Target, a CheY chemotaxis protein or CheY-like receiver domain from Pseudomonadota: MKILITEDEPIVADELEAIVTDLGHQVVGIAGSSRRAFKLAETTGCDLAFVDVHLSDGMTGPAVARHLSEDAHATVIFTTSNPRHVPADFSSACGILVKPYSEHSVKSAVAFVVDCMETGRSLRPKPRTLELSPAYAARWKVS

Starting design, a 75-residue minibinder: QPFERMSRRGQEEYLARVFRFIRRAIRAGRGSGDRAALRRSVRRELRDLERLVARAPELRDYLERQERRVERYFQ

Folding the sequences together gives this model.
């Protein structure tokens, strides 16, 4: 999978890059602001994106997630320490991974989401640490 | 500029770049005939980084997690 990371804390972004690269995915860019994320979305394709709700230019993550989901047709996972800031429709994102998360939580969430992306349905239990949007739960027939 | 004079954000950026470089070097060196020399070189760099972050707990915790990851690449 081609993965975009939208995160303004450098060591958080680096650790996330290391984790998904260990899983065999490719990080196509890291953006610390919405402006940078929109630029990267225009110049690269991505299949999956991590989007922090709070970026260096404010609480702009929801707008980034909506653009990536609806216009770029990527699958988006929010990362946030406060999931109440995620809009009720998840900005068309597939789910939320609450900070602080472990390496295991990231690996489990990515494996689950990638399986669903490739097969169109859940082939493994949803990790407890991933809050799945109702729309994606229906789409992927998660039980 | 010396590491201790950087902003916290600058220190984080520096460490992220160093670990990205280390991980890429290990990946490029897989299949080479001198894996032990690569491991020794990486360990020297990790010791230098440990000294840089000795008084910064958050950075030290990040470094320790990355050190464990790097050592797994050699196992």
């Amino acid at each position: 999978m081609k993965i975009l990371i939208t995160e303004d804390e450098p060591i958080v972004a680096d650790e996330l890059e290391a984790i998904v690269t260990d899983l065999g995915h490719q990080v196509v860019g890291i953006a610390g602001s919405s402006r940078r994320a929109f630029k990267l979305a225009e110049t690269t394709g991505c299949d999956l994106a991590f989007v922090d709700v709070h970026l260096s230019d404010g609480m702009t993550g929801p707008a980034v997630a909506r653009h990536l989901s609806e216009d770029a047709h990527a699958t988006v996972i929010f990362t946030t320490s406060n999931p109440r800031h995620v809009p009720a429709d998840f900005s068309s994102a597939c789910g939320i991974l609450v900070k602080p998360y472990s390496e295991h939580s990231v690996k489990s969430a990515v494996a689950f989401v990638v399986d669903c992306m490739e097969t169109g349905r859940s082939l493994r239990p949803k990790p407890r640490t991933l809050e799945l949007s109702p729309a994606y739960a229906a789409r992927w027939k998660v039980s | 500029q010396p590491f201790e004079r950087m902003s916290r954000r600058g220190q984080e950026e520096y460490l992220a770049r160093v670990f990205r470089f280390i991980r890429r070097a290990i990946r490029a060196g897989r299949g080479s005939g001198d894996r032990a020399a690569l491991r020794r070189s990486v360990r020297r760099e990790l010791r230098d980084l440990e000294r840089l972050v000795a008084r910064a707990p958050e950075l030290r915790d990040y470094l320790e997690r990355q050190e464990r990851r790097v050592e797994r690449y050699f196992q």

The site is a mostly helical, acidic surface. The target's Pro10, Ile11 and Ala18 offer nonpolar contact among the carboxylates of Glu9, Asp14, Glu15, Glu17, Asp22 and Glu103. All structures and binding outcomes here are computed estimates, and none has been measured.

The starting binder uses helices 1 and 3. Helix 1 lies over the target's Pro10 and directs Arg20 and Arg23 toward the target's Asp14. On helix 3, Tyr62 rests against target Ile11, while Arg65, Gln66, Arg69, Arg72 and Tyr73 run past target Glu15, Asp22 and Glu103. Each mutant is made from, and compared with, the best design so far, which I call the reference.

With Glu13Pro, the binder is predicted to grip the target worse. Proline touches the target's Pro10 just as glutamate does, but the binder's Arg9 loses its hold on Pro10 and the Asp8 backbone, and Arg20 loses its salt bridge to target Asp14. Proline cannot donate a backbone hydrogen bond, so it probably distorts helix 1 and displaces neighbours on either side. The starting design remains the reference.

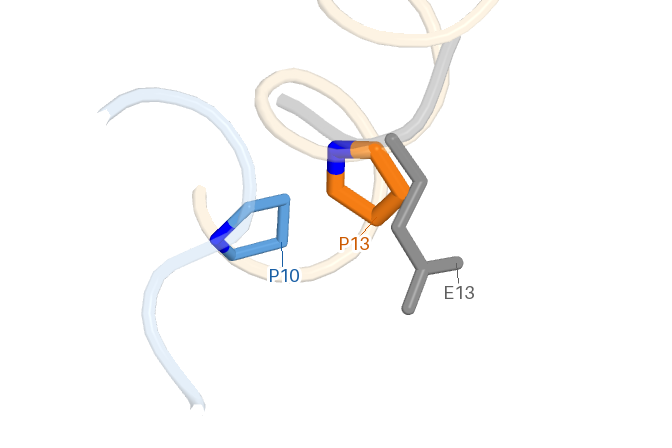
Glu13Pro beside target Pro10, with the old side chain in gray, the new one in orange and the target in blue. Only one of the repeated predictions is pictured each time, with dashes for its possible hydrogen bonds; the discussion ignores those that don't recur across predictions.

If I had to sum up the prediction for Arg20Lys + Arg27Ser + Tyr73Asn in a word, it'd be worse. On helix 1, Lys20 pairs with target Glu17 but not Asp14, and Ser27 gives up a glancing contact with Thr21. On helix 3, Asn73 only brushes target Asp22, where tyrosine both packs and hydrogen-bonds. A new salt bridge from the binder's Arg23 to Glu17 apparently cannot compensate. Shorter reach is a plausible cause, though no single mutation can be blamed, and the set is dropped.

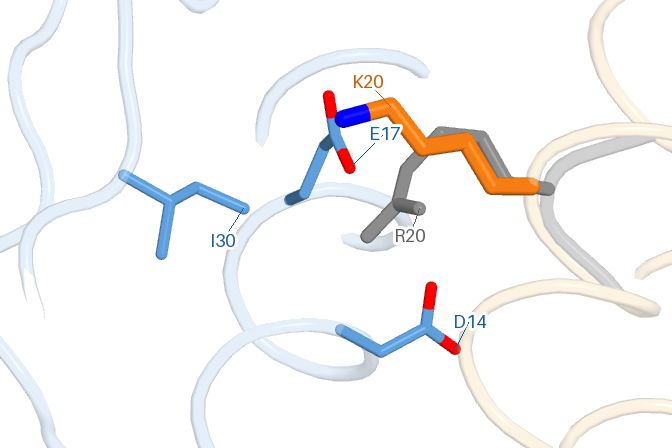
Arg20Lys with target Asp14, Glu17 and Ile30.

When Glu12Lys is applied, predicted binding strengthens. This helix 1 position still lies against the target's Pro10 and Ile11, and now also contacts Glu9 and forms a salt bridge with it. Reversing a negative charge beside an acidic surface is the likely benefit. Elsewhere, the binder's Tyr62 gains packing against target Glu15 while Arg65 loses it, and Ala16 comes off Pro10. This mutant becomes the reference.

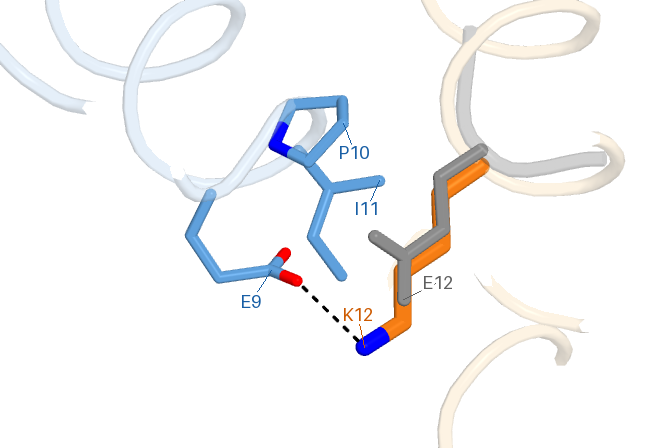
Glu12Lys with target Glu9, Pro10 and Ile11.

The Arg69Tyr mutant is modelled to engage the target far less strongly than the reference does. From helix 3, arginine lies across target Ala18 and pairs with Asp22 and Glu103. Tyrosine leans on Ile19 and Glu103 but has no charge to offer. The binder's Gln66 also loses its hydrogen bond to Glu15, and Tyr73 lets go of Asp22, although Arg72 picks up that aspartate and Arg65 repacks against Glu15. I infer that Arg69 helps seat this whole stretch of helix. It stays.

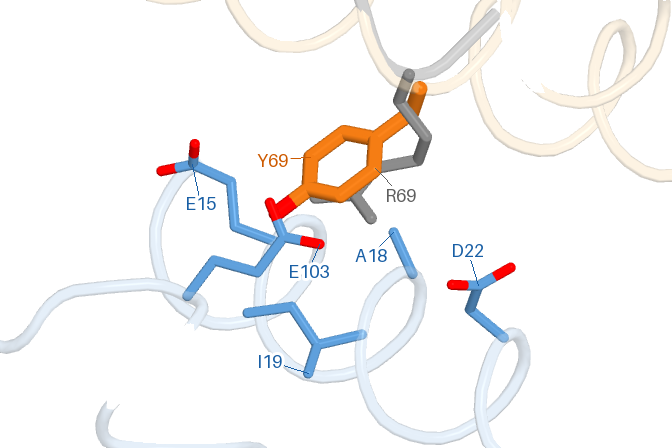
Arg69Tyr with target Glu15, Ala18, Ile19, Asp22 and Glu103.

With Arg55Ser, the computed grip is about the same. Neither side chain at this helix 2 position makes lasting contact with the target, which suggests that a positive charge matters mainly where it has a partner. The mutation is not carried forward.

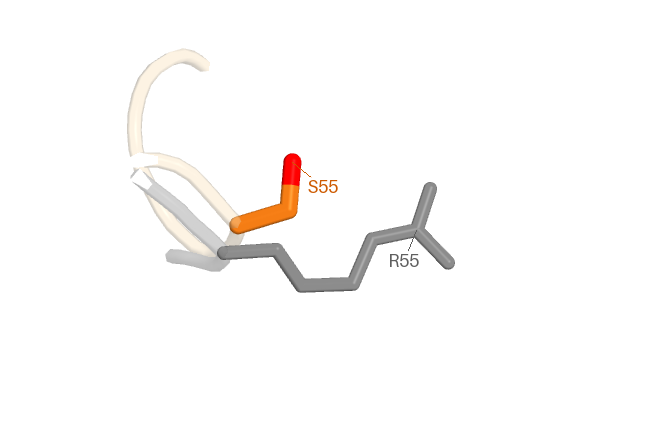
Arg55Ser, with no target residue close enough to draw.

My short summary of Glu58Asp + Gln66Met + Arg69Leu is far worse predicted binding. The mutant cannot be placed reliably on the target, so only the old contacts can guide us. On helix 3, methionine removes the amide that hydrogen-bonds to target Glu15, leucine removes the charge that serves Asp22 and Glu103, and Asp58 leaves an acid at a position near Glu9. Losing Arg69 is a natural suspect given Arg69Tyr, but it is not isolated here. All three are discarded.

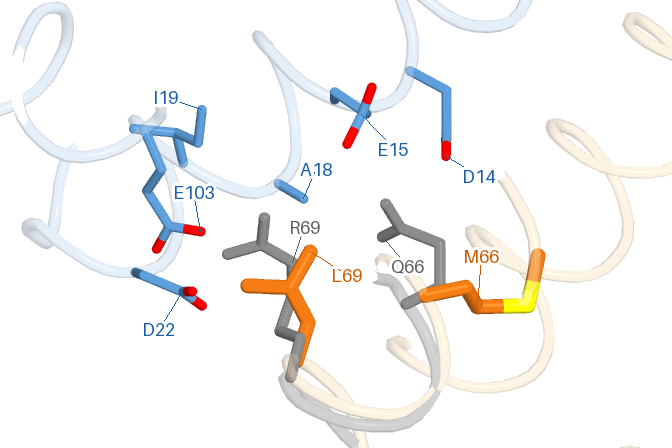
Arg69Leu and Gln66Met laid onto the reference's pose, with target Asp14, Glu15, Ala18, Ile19, Asp22 and Glu103.

When Glu4Ala is applied, binding is expected to persist unchanged. The residue sits in a loop near the binder's N-terminus and has no stable target partner before or after. Removing an acid this far from the site seems to buy nothing, and the reference keeps Glu4.

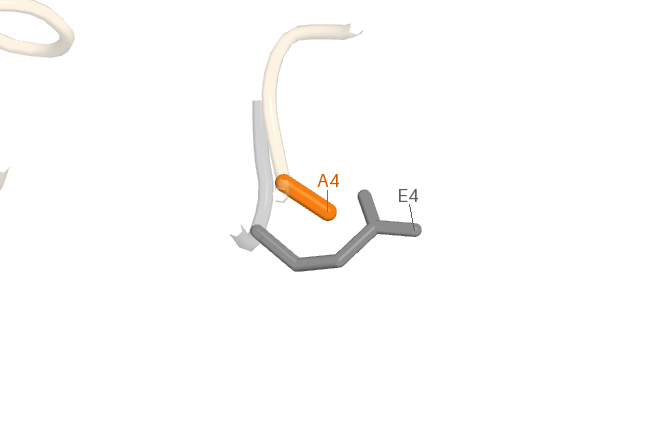
Glu4Ala, with no target residue near enough to show.

The Val18Ser mutant is predicted to engage the target far more weakly than the reference. Val18, on helix 1, has no sustained target contact, and the mutant yields no trustworthy bound arrangement, so contacts don't explain the result. Perhaps valine supports packing within the binder that a small polar serine cannot. Valine is retained.

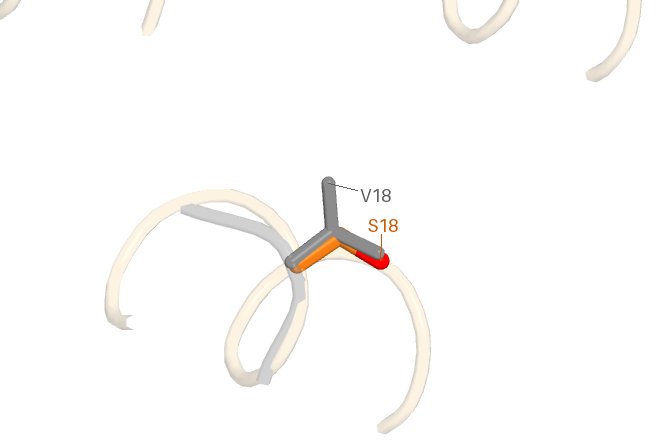
Val18Ser laid onto the reference's pose, with no target residue close enough to draw.

With Lys12Ala + Leu38Val + Leu59Phe, the binder is modelled to grip the target better. Ala12 gives up the target's Glu9 and Ile11 but keeps Pro10, which the binder's Ala16 now touches again. On helix 3, Phe59 reaches target Ile11, whereas leucine makes no lasting contact. Position 38, on helix 2, stays out of the interface. An aromatic ring against isoleucine may more than repay the lost salt bridge, but the gain belongs to the set as a whole. All three go into the new reference.

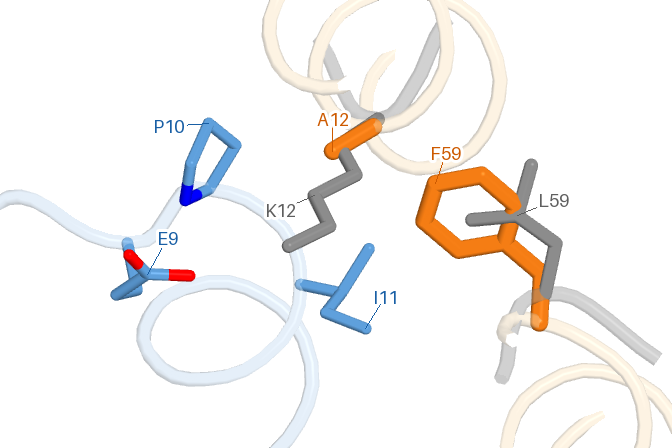
Lys12Ala and Leu59Phe with target Glu9, Pro10 and Ile11.

In a word, the prediction for Gly29Ser is neutral. Neither glycine nor serine at this helix 1 position holds on to the target, so the added hydroxyl has no evident job at the interface. The reference is unchanged.

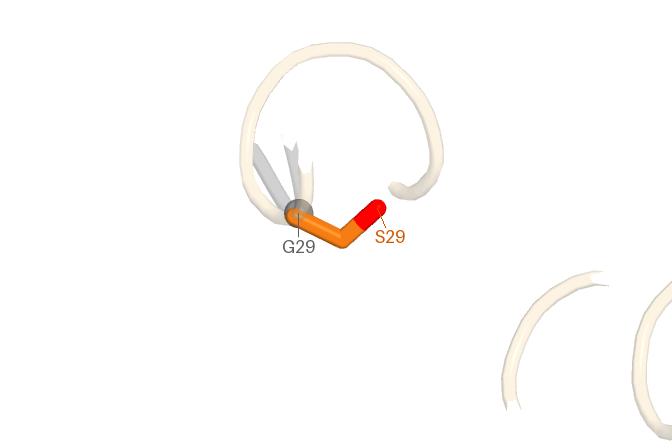
Gly29Ser, with no target residue within drawing range.

When Glu13Gln + Arg24Val + Arg72Lys is applied, computed binding weakens sharply. Gln13 preserves the contact with target Pro10, and Val24 loses only a faint one with Glu17. More happens on helix 3. Lys72 fails to keep arginine's salt bridge to target Glu103, Tyr73 leaves Asp22, and Gln66 switches its hydrogen bond from Glu15 to Asp14. Position 72 does escape the like charge of target Lys107, but I suspect the shorter lysine loosens this end of the helix. The other mutations may contribute, and none is kept.

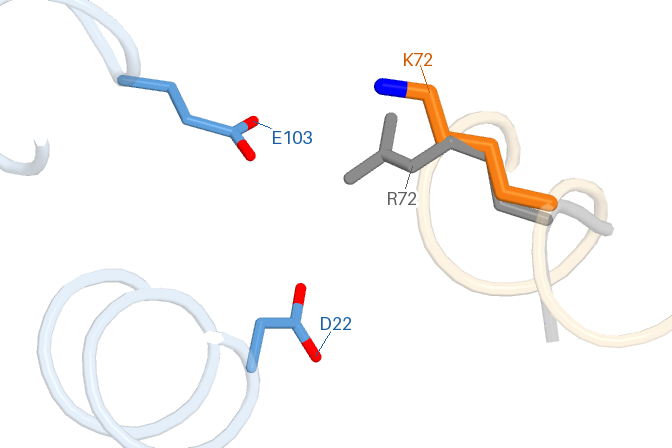
Arg72Lys with target Asp22 and Glu103.

The Asp34Ala mutant is expected to engage the target about as strongly as the reference does. This loop position is off the interface with either residue. As with Glu4Ala, trimming a remote negative charge brings no clear benefit, so Asp34 remains.

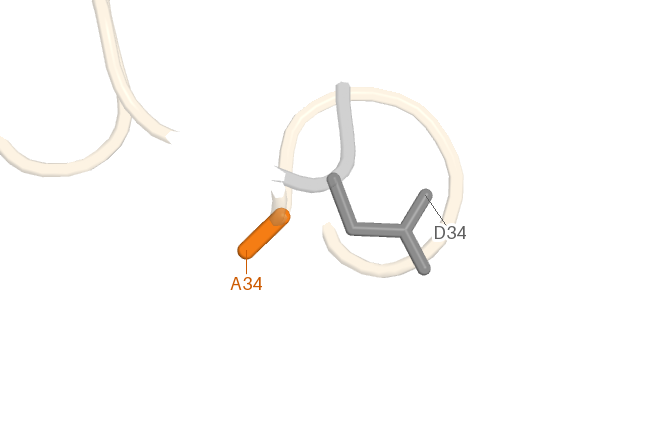
Asp34Ala, with no target residue near enough to show.

With Arg23Tyr, the predicted grip is far worse. Tyrosine still covers target Ala18 from helix 1, but arginine's salt bridge to Asp14 disappears, and the binder's Arg20 loses Asp14 too. Since the packing survives, charge pairing is probably what this position needs. The reference keeps arginine.

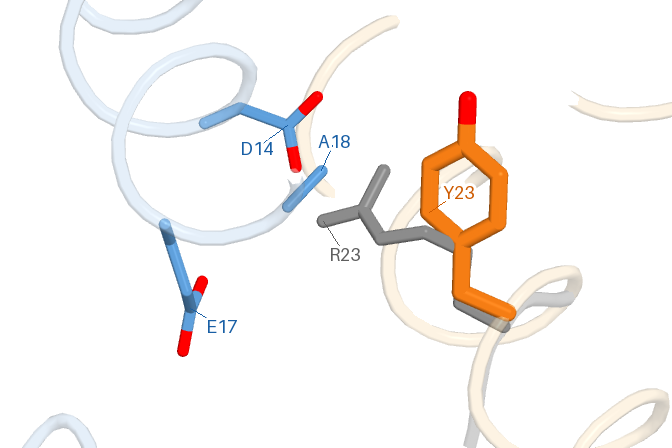
Arg23Tyr with target Asp14, Glu17 and Ala18.

If I had to give Phe21Glu one word, it'd be neutral, going by the prediction. Swapping an aromatic ring for an acid is drastic, especially next to the binder's Arg20, but neither residue makes a stable target contact. Adjacent side chains on a helix point in different directions, which may explain the tolerance. The mutation is not adopted.

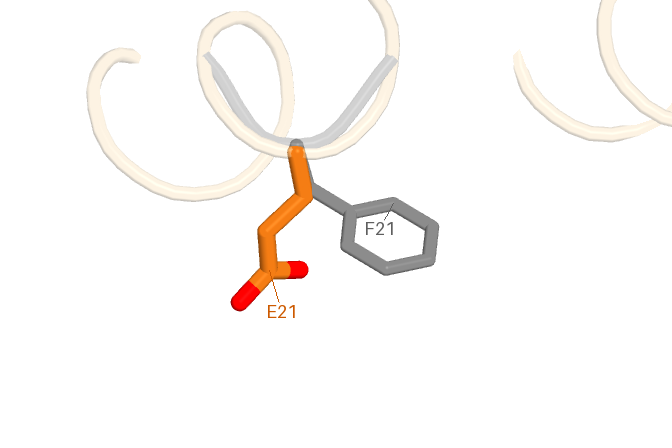
Phe21Glu, with no target residue close enough to draw.

When Ala12Leu + Arg23His + Arg69Tyr is applied, binding is expected to weaken greatly. No dependable model of the complex emerges, so the new contacts are unknown. The mutant removes arginines that pair with target Asp14, Asp22 and Glu103, and histidine is shorter and mostly uncharged at neutral pH. That fits the single mutants at positions 23 and 69, while leaving open whether Leu12 suits the space by target Pro10. The set is rejected.

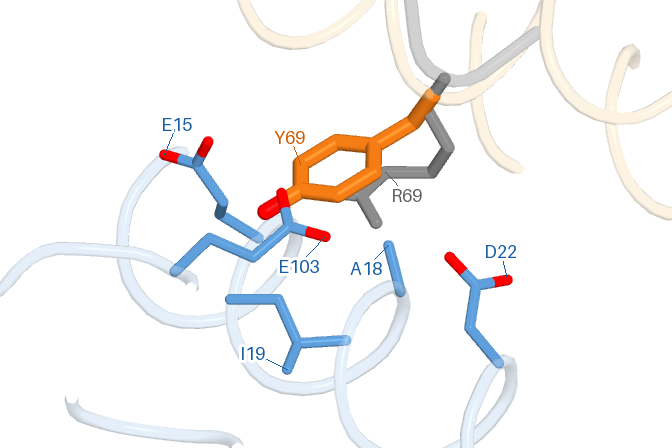
Arg69Tyr laid onto the reference's pose, with target Glu15, Ala18, Ile19, Asp22 and Glu103.

The Ala16Gly + Arg20Lys + Tyr62Ile mutant is computed to engage the target much less strongly than the reference. Ala16 fits against target Pro10 and Asp14, whereas glycine, a poor helix former, only grazes Ile11 and Asp14. Lys20 again holds Glu17 without Asp14. Ile62 contacts target Ile11 and Glu15 but lacks tyrosine's hydroxyl for Asp14. The binder's Phe19 gains contact with Ile11, and Gln66 loses its bond to Glu15. Each mutation takes something from Asp14, which may be the shared cause. None is carried forward.

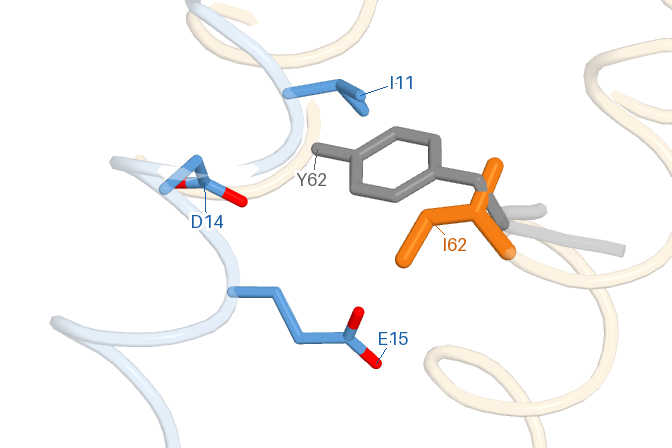
Tyr62Ile with target Ile11, Asp14 and Glu15.

The best design overall is the start plus Glu12Ala + Leu38Val + Leu59Phe. It is predicted to bind far better than the start, with a confidently modelled interface.

Its sequence: QPFERMSRRGQAEYLARVFRFIRRAIRAGRGSGDRAAVRRSVRRELRDLERLVARAPEFRDYLERQERRVERYFQ

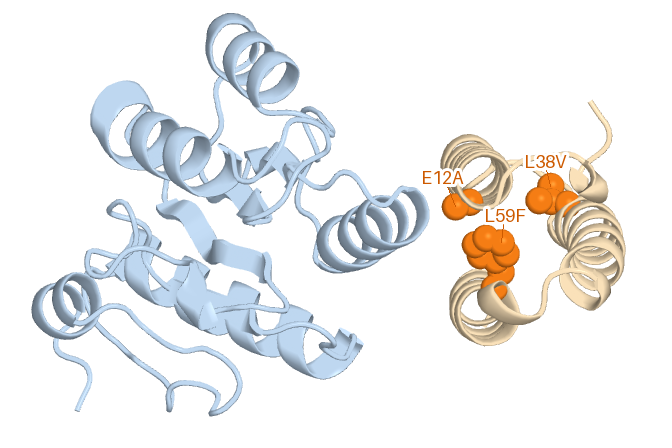
The final complex, with the target in pale blue, the binder in pale orange and side chains that differ from the start as orange spheres.

For this target, the predictions favor arginines placed directly against its acids. Single mutants support Arg23 at target Asp14 and Arg69 at Asp22 and Glu103. Combined mutants suggest that Arg20 and Arg72 also serve better than lysine. Around them, the modelled interface uses Arg65 and Gln66 at target Glu15, Tyr62 at Asp14, Tyr73 at Asp22 and Arg9 at the Asp8 backbone.

Over the target's Pro10 and Ile11, the favored combination is small alanines at binder positions 12 and 16 with aromatic rings at 59 and 62. Changing remote charges makes little predicted difference. The predictions argue against an acid at 12, proline at 13, serine in place of Val18, and trading Arg23 or Arg69 for an uncharged side chain.